# Fitting a nanobody to a MurR/RpiR family regulator

The chemical problem at this site is a mixed surface. Helices, strands and loops bring aromatic and aliphatic side chains close to polar and charged ones, so a binder has to cover greasy groups without burying polar ones unpaired. The target is a MurR/RpiR family transcriptional regulator from Faecalibacillus, possibly just one domain of it, and the binder is a 122-residue nanobody.

Target sequence: MNPIERISVYYDQFSTAERKTCNLIIEDPQTVIDNPIAEAAKIYDVSTSSLLRVAKRMEYKGYSEFRYALKDWIKEDKNTHNSSNIIHIIESYKSNLDKMYSYIDEKQIIDFISEFPNSRVFTIGMGNSSLPAQQLTYFLFSTGLWSSTIMDSVQLKYLENCLSKDDLLIFFSVSGSVGSYKEIIEYCKENNIRTAMVTMNDSEYLKKSVTYYFLLPMLSVYNPNNNKNFHRIDNRSIFNIFIEILVSFYTPQ

Starting nanobody: QVQLQESGGGLVQAGGSLRLSCAASGNTFFIEFMGWYRQAPGKEREFVAGINFDGLAMYADSVKGRFTISRDNAKNTVYLQMNSLKPEDTAVYYCAVSPFSPSGSAKFVDYWGQGTQVTVSS

Every structure here is a model, and every verdict on binding comes from calculation, not experiment. Residues are numbered sequentially along each chain, not by an antibody scheme. Mutations are always in the nanobody, and each variant is made from and compared with the working design, the best one so far. Initially that is the starting nanobody, which the models cannot place on the target with confidence.

## Across the three CDR loops

We begin with serine 101 to glycine in CDR3, where the serine has no assignable partner on the target. The mutation is predicted to be harmful, and the nanobody's placement stays uncertain. Glycine gives up a hydroxyl and frees the backbone, which may be no help to a loop that has yet to settle.

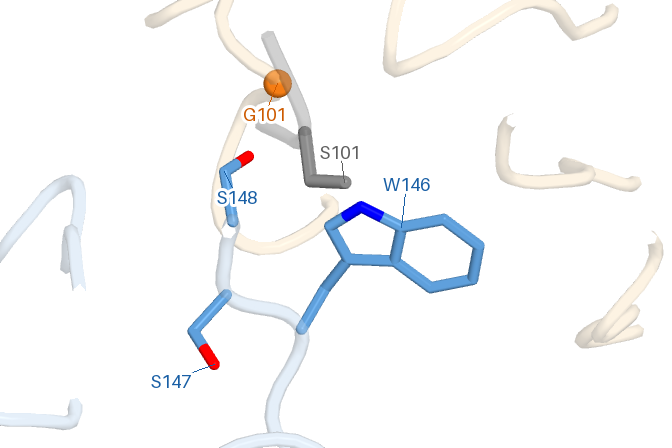
Serine 101 to glycine near target Trp146, Ser147 and Ser148, with the old side chain gray, the new one orange and the target's residues blue, as in all the close-ups. Each close-up shows one of several predicted models, with close polar atoms joined by dashes; the text follows the consensus of the predictions, so the two can differ.

The next variant combines methionine 58 to threonine in CDR2 with serine 101 to glutamate and phenylalanine 108 to tryptophan in CDR3. None of the old residues has a dependable contact. It scores below the working design and is also unplaced, so we cannot separate the effects of the shorter side chain, the added charge and the larger ring.

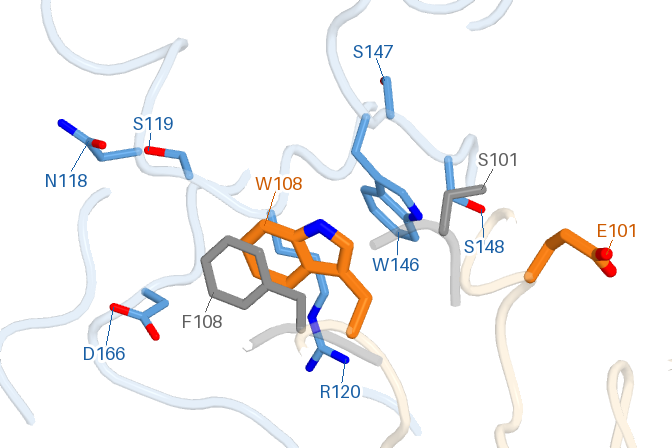
Phenylalanine 108 to tryptophan and serine 101 to glutamate, with target residues including Arg120, Trp146 and Asp166.

Phenylalanine 30 to leucine in CDR1 comes together with phenylalanine 100 to isoleucine and serine 101 to valine in CDR3, again at positions without known partners. The combination is computed to be unfavorable. Two rings and a hydroxyl give way to aliphatic groups, but no reliable complex emerges to show which change matters.

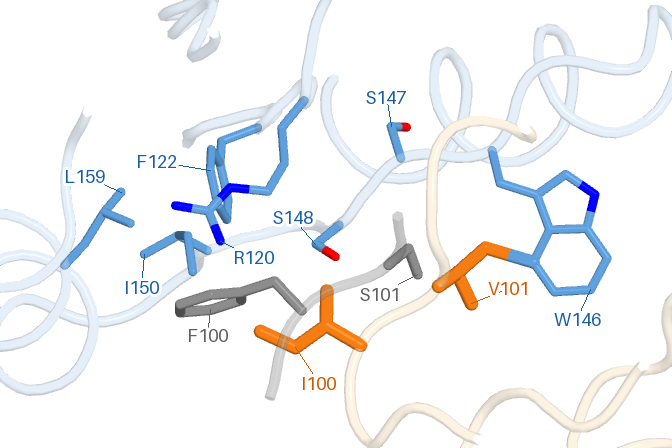
Phenylalanine 100 to isoleucine and serine 101 to valine, with target residues including Phe122, Trp146 and Leu159.

Phenylalanine 108 to tyrosine adds a hydroxyl to a CDR3 ring with no established contact. This is predicted to be harmless, scoring about level with the working design. The docking remains doubtful, and with nothing gained the phenylalanine stays.

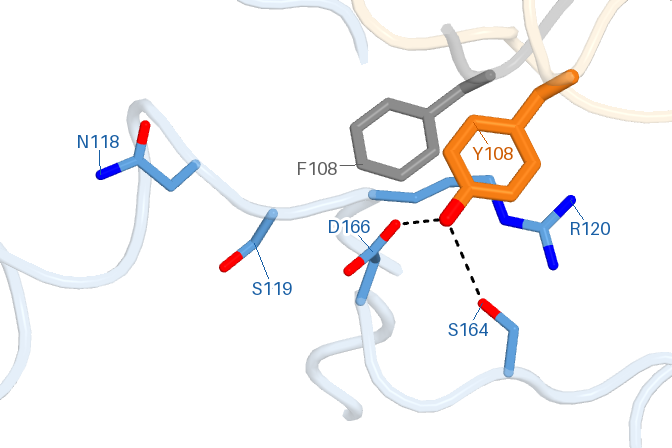
Phenylalanine 108 to tyrosine near target Asn118, Ser119, Arg120 and Asp166.

In CDR2, leucine 56 to isoleucine moves the branch of an as yet unplaced side chain closer to the backbone. The variant scores below the working design. Since the two residues are about equally hydrophobic, shape may be the issue, though the model is too uncertain to say.

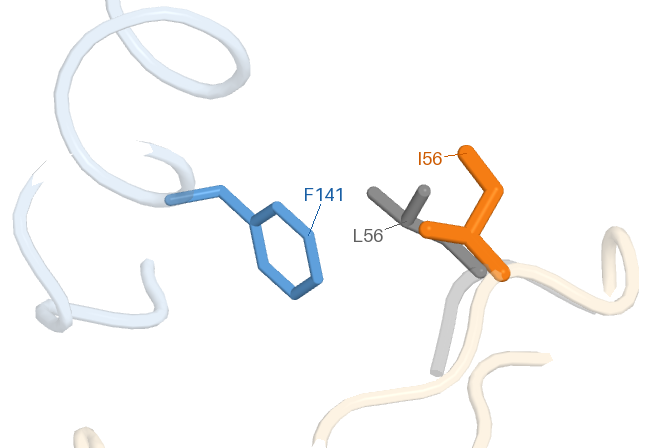
Leucine 56 to isoleucine beside target Phe141.

Another variant changes all three loops: phenylalanine 30 to methionine, glycine 50 to glutamine and glycine 104 to valine. We have no trustworthy contacts for the original residues. Together the mutations are predicted to be harmful, and the binding mode stays unresolved. Replacing glycines can crowd or strain a backbone, but no single mutation can be blamed.

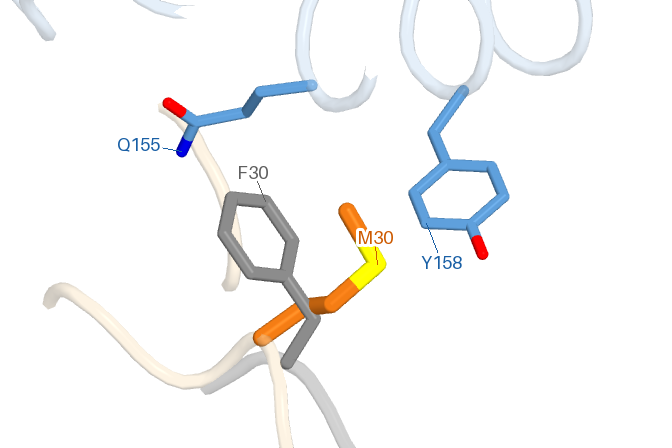
Phenylalanine 30 to methionine near target Gln155 and Tyr158.

Alanine 57 to glycine in CDR2 is tried with serine 101 to glutamate and phenylalanine 108 to serine in CDR3, all lacking defined partners. The result is computed to be unfavorable, with no convincing placement. Both variants carrying Glu101 have scored lower, but each has other mutations, so the case against the charge is weak.

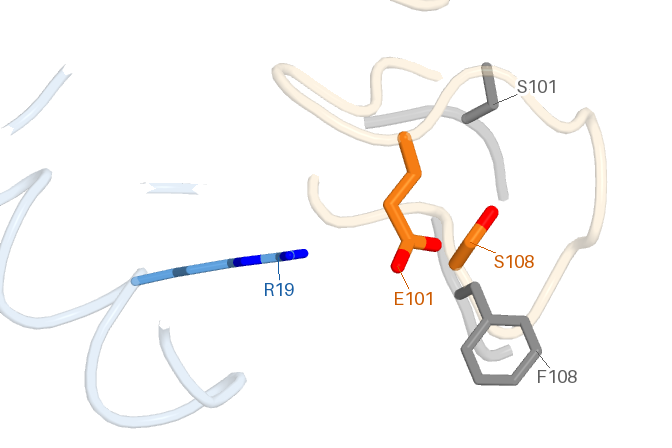
Serine 101 to glutamate and phenylalanine 108 to serine near target Arg19, with the old binder superposed on the new pose.

## CDR3 and CDR1

Serine 103 to tyrosine puts a large aromatic group in the middle of CDR3, where the serine's contacts are undetermined. It scores below the working design. The ring could be too bulky for this part of the loop, although there is no dependable structure to check that against.

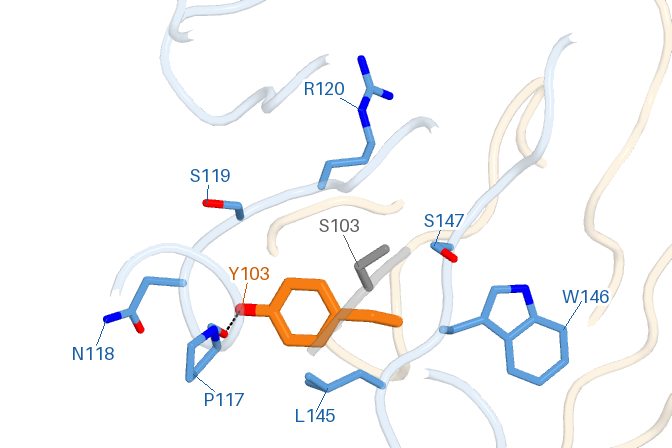
Serine 103 to tyrosine, with target Pro117 through Arg120 and Leu145 through Ser147.

Aspartate 110 to tyrosine removes a negative charge, of unknown partner, near the end of CDR3. This mutation is predicted to be harmful. The nanobody still has no settled position, so contacts offer no explanation.

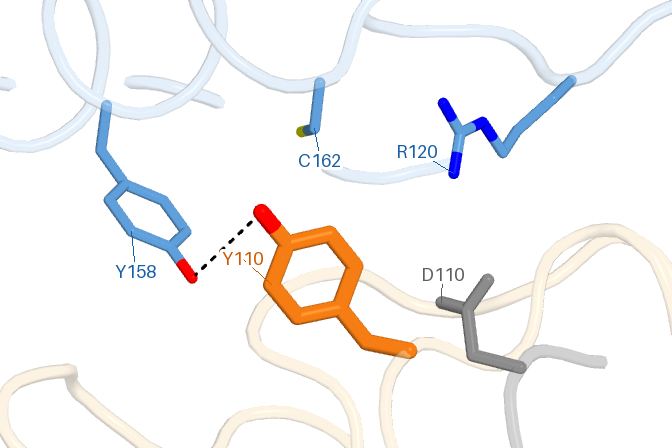
Aspartate 110 to tyrosine near target Arg120, Tyr158 and Cys162.

Phenylalanine 30 to arginine replaces a CDR1 ring, also without an assigned contact, with a long cationic side chain. The variant scores above the starting nanobody and becomes the working design. Now the complex is defined well enough to read, yet Arg30 only grazes the target's Gln155, too little to explain the gain. Perhaps a polar residue suits this peripheral position. That would fit the lower scores with leucine and methionine, though neither was tested alone.

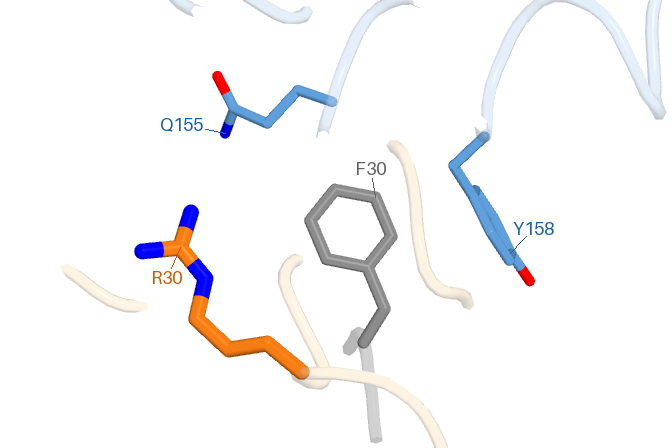
Phenylalanine 30 to arginine near target Gln155 and Tyr158.

On that background come three CDR3 mutations: serine 101 to glycine, serine 103 to lysine and alanine 106 to leucine. Ser101 lies against the target's Trp146 and hydrogen-bonds to it, with a backbone hydrogen bond to target Ser148 as well. Ser103 hydrogen-bonds to the target backbone at Ser119, Val121 and Trp146, while Ala106 makes no lasting contact. The set is computed to be strongly favorable, and all three are carried forward.

The nanobody shifts on the target. Lys103 lies along the target's Asn118 and Ser119 and forms a salt bridge with its Asp166, and Leu106 meets target Trp146. Gly101 only brushes target Arg120, Trp146 and Ser148. Elsewhere, the nanobody's Pro102 gains contact with Trp146, its Glu32 reaches Ser148, and its Gly104 makes a backbone-to-backbone hydrogen bond with Ser119. In exchange, its Phe100 leaves Ser148 and Ile150, and its Phe108 leaves Ser119.

A charge pair and better cover for the target's indole plausibly outweigh the lost serine bonds, but the credit belongs to the set. Gly101 alone was unfavorable in the starting nanobody, so here it may depend on its neighbors or simply be tolerated.

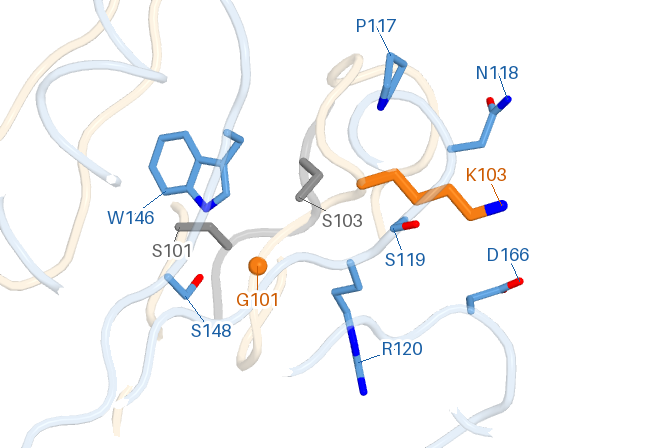
Serine 103 to lysine and serine 101 to glycine, with target residues including Asn118, Ser119, Trp146 and Asp166.

## Around the target's Trp146

The next variant has phenylalanine 33 to tyrosine in CDR1, leucine 56 to lysine in CDR2 and lysine 103 to arginine in CDR3. Phe33 rests on target Trp146, Leu56 sits against target Tyr138 and Phe141, and Lys103 contacts Asn118 and Ser119 while pairing with Asp166. The variant scores far below the working design, and the models can no longer place it reliably. A charge pushed against two aromatic rings is a natural suspect, but the added hydroxyl or the broader guanidinium could also be responsible.

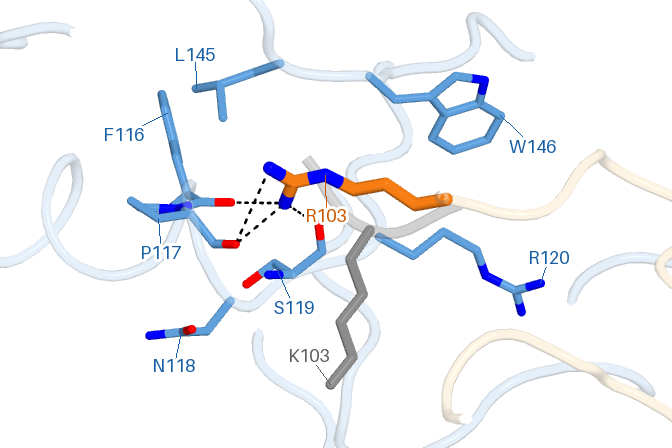
Lysine 103 to arginine, with target Phe116 through Arg120, Leu145 and Trp146.

Phenylalanine 33 to isoleucine changes only the CDR1 ring that rests on target Trp146. It is predicted to be very harmful. Isoleucine still touches the tryptophan, but the nanobody moves. Its Gly104 and Ser105 lose their backbone hydrogen bonds to target Trp146 and Pro117, respectively, and its Phe100 trades target Leu159 for Arg120. The flat phenyl ring probably sets a spacing that keeps CDR3 aligned, which a smaller, branched side chain cannot reproduce.

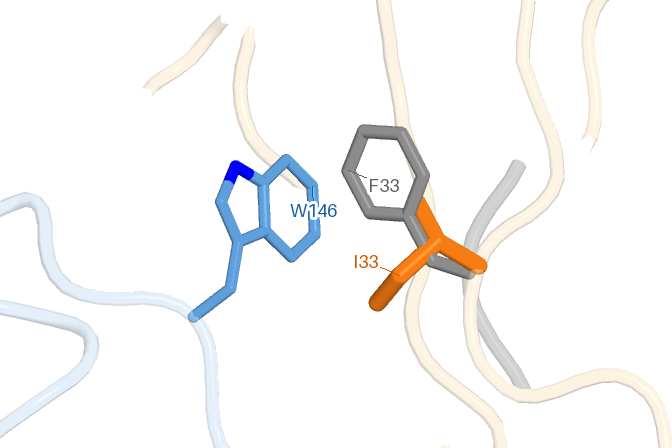
Phenylalanine 33 to isoleucine beside target Trp146.

Leucine 106 to phenylalanine alters a CDR3 residue in contact with the same tryptophan. The computed effect is strongly unfavorable. The new ring keeps that contact, and the nanobody's Asn52 gains one with target Phe141. However, Lys103 comes away from target Asn118, and Gly104 loses its backbone bond to Trp146. The larger, stiffer side chain seems to disturb the loop beside it.

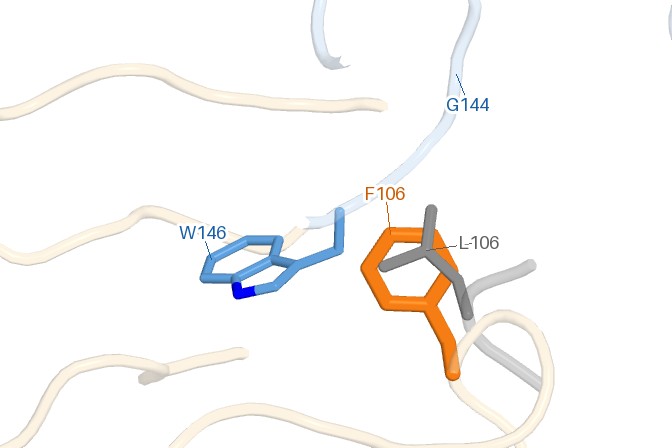
Leucine 106 to phenylalanine near target Gly144 and Trp146.

## CDR3 between the target's Asp166 and Tyr158

Lysine 103 to methionine keeps a long, flexible side chain but removes the charge. The lysine runs past target Asn118 and Ser119 and salt-bridges to Asp166. This mutation is predicted to be severely harmful, and the nanobody loses its defined placement. Because it is a single change, it is good evidence that the ammonium group matters, most likely by anchoring the loop to the aspartate.

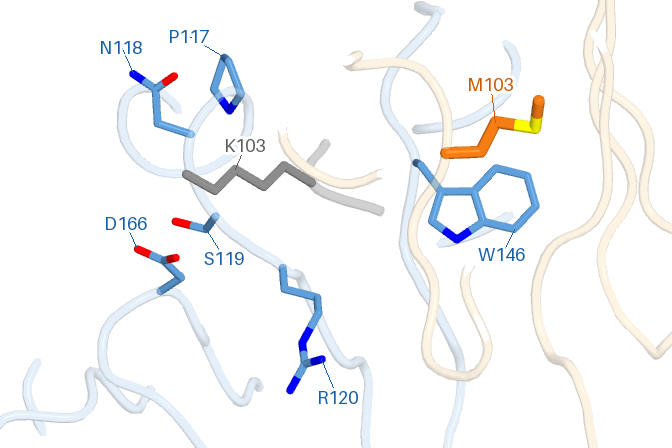
Lysine 103 to methionine, superposed on the earlier design's pose, with target residues including Asn118, Ser119 and Asp166.

Phenylalanine 100 to tryptophan enlarges a CDR3 ring that lies on the target's Phe122, Tyr158, Leu159 and Cys162. The change is predicted to be helpful, and the variant becomes the working design. Tryptophan keeps all four contacts and adds target Arg120 and Gln155. This largely hydrophobic patch between strand and helix apparently has room for a broader ring. The earlier variant with isoleucine here is consistent with that, though it had other mutations and no reliable pose.

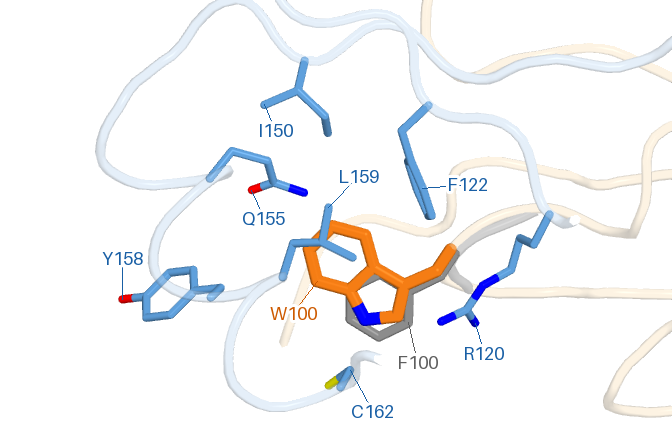
Phenylalanine 100 to tryptophan among target Arg120, Phe122, Ile150, Gln155, Tyr158, Leu159 and Cys162.

## What this target wants

The best design overall carries Arg30, Trp100, Gly101, Lys103 and Leu106. It scores far above the starting nanobody, and its interface is predicted with confidence.

Final nanobody: QVQLQESGGGLVQAGGSLRLSCAASGNTFRIEFMGWYRQAPGKEREFVAGINFDGLAMYADSVKGRFTISRDNAKNTVYLQMNSLKPEDTAVYYCAVSPWGPKGSLKFVDYWGQGTQVTVSS

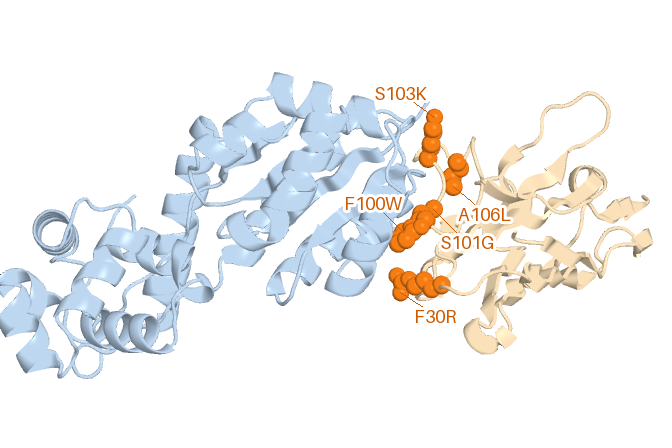
The whole final complex, with the target pale blue, the nanobody pale orange and the side chains that differ from the start as orange spheres.

The predictions favor a close-fitting enclosure around the target's Trp146, formed by the nanobody's Phe33, Asn52, Met58, Pro102 and Leu106. Position 33 does best with a phenyl ring and position 106 with leucine. Alongside, hydrophobic Leu56 covers target Tyr138 and Phe141, and Met58 covers target Phe141, Gly144 and Leu145, although these two preferences are less well tested.

In CDR3, the models favor a large aromatic at 100 for the patch around target Phe122, Tyr158 and Leu159, and lysine at 103 opposite target Asp166. They also favor a loop shape that lets Gly104 bond to the target backbone at Ser119 and Trp146, and Ser105 at Pro117. Arginine is preferred at 30, even though it makes no steady contact in the final model.

The changes to avoid, on these predictions, are removing the charge at 103, swapping the ring at 33 for a branched aliphatic, and enlarging 106 to an aromatic. The last two keep their contact with the target's tryptophan but cost backbone hydrogen bonds, so a hydrophobic replacement here is favored only if it leaves CDR3 in register.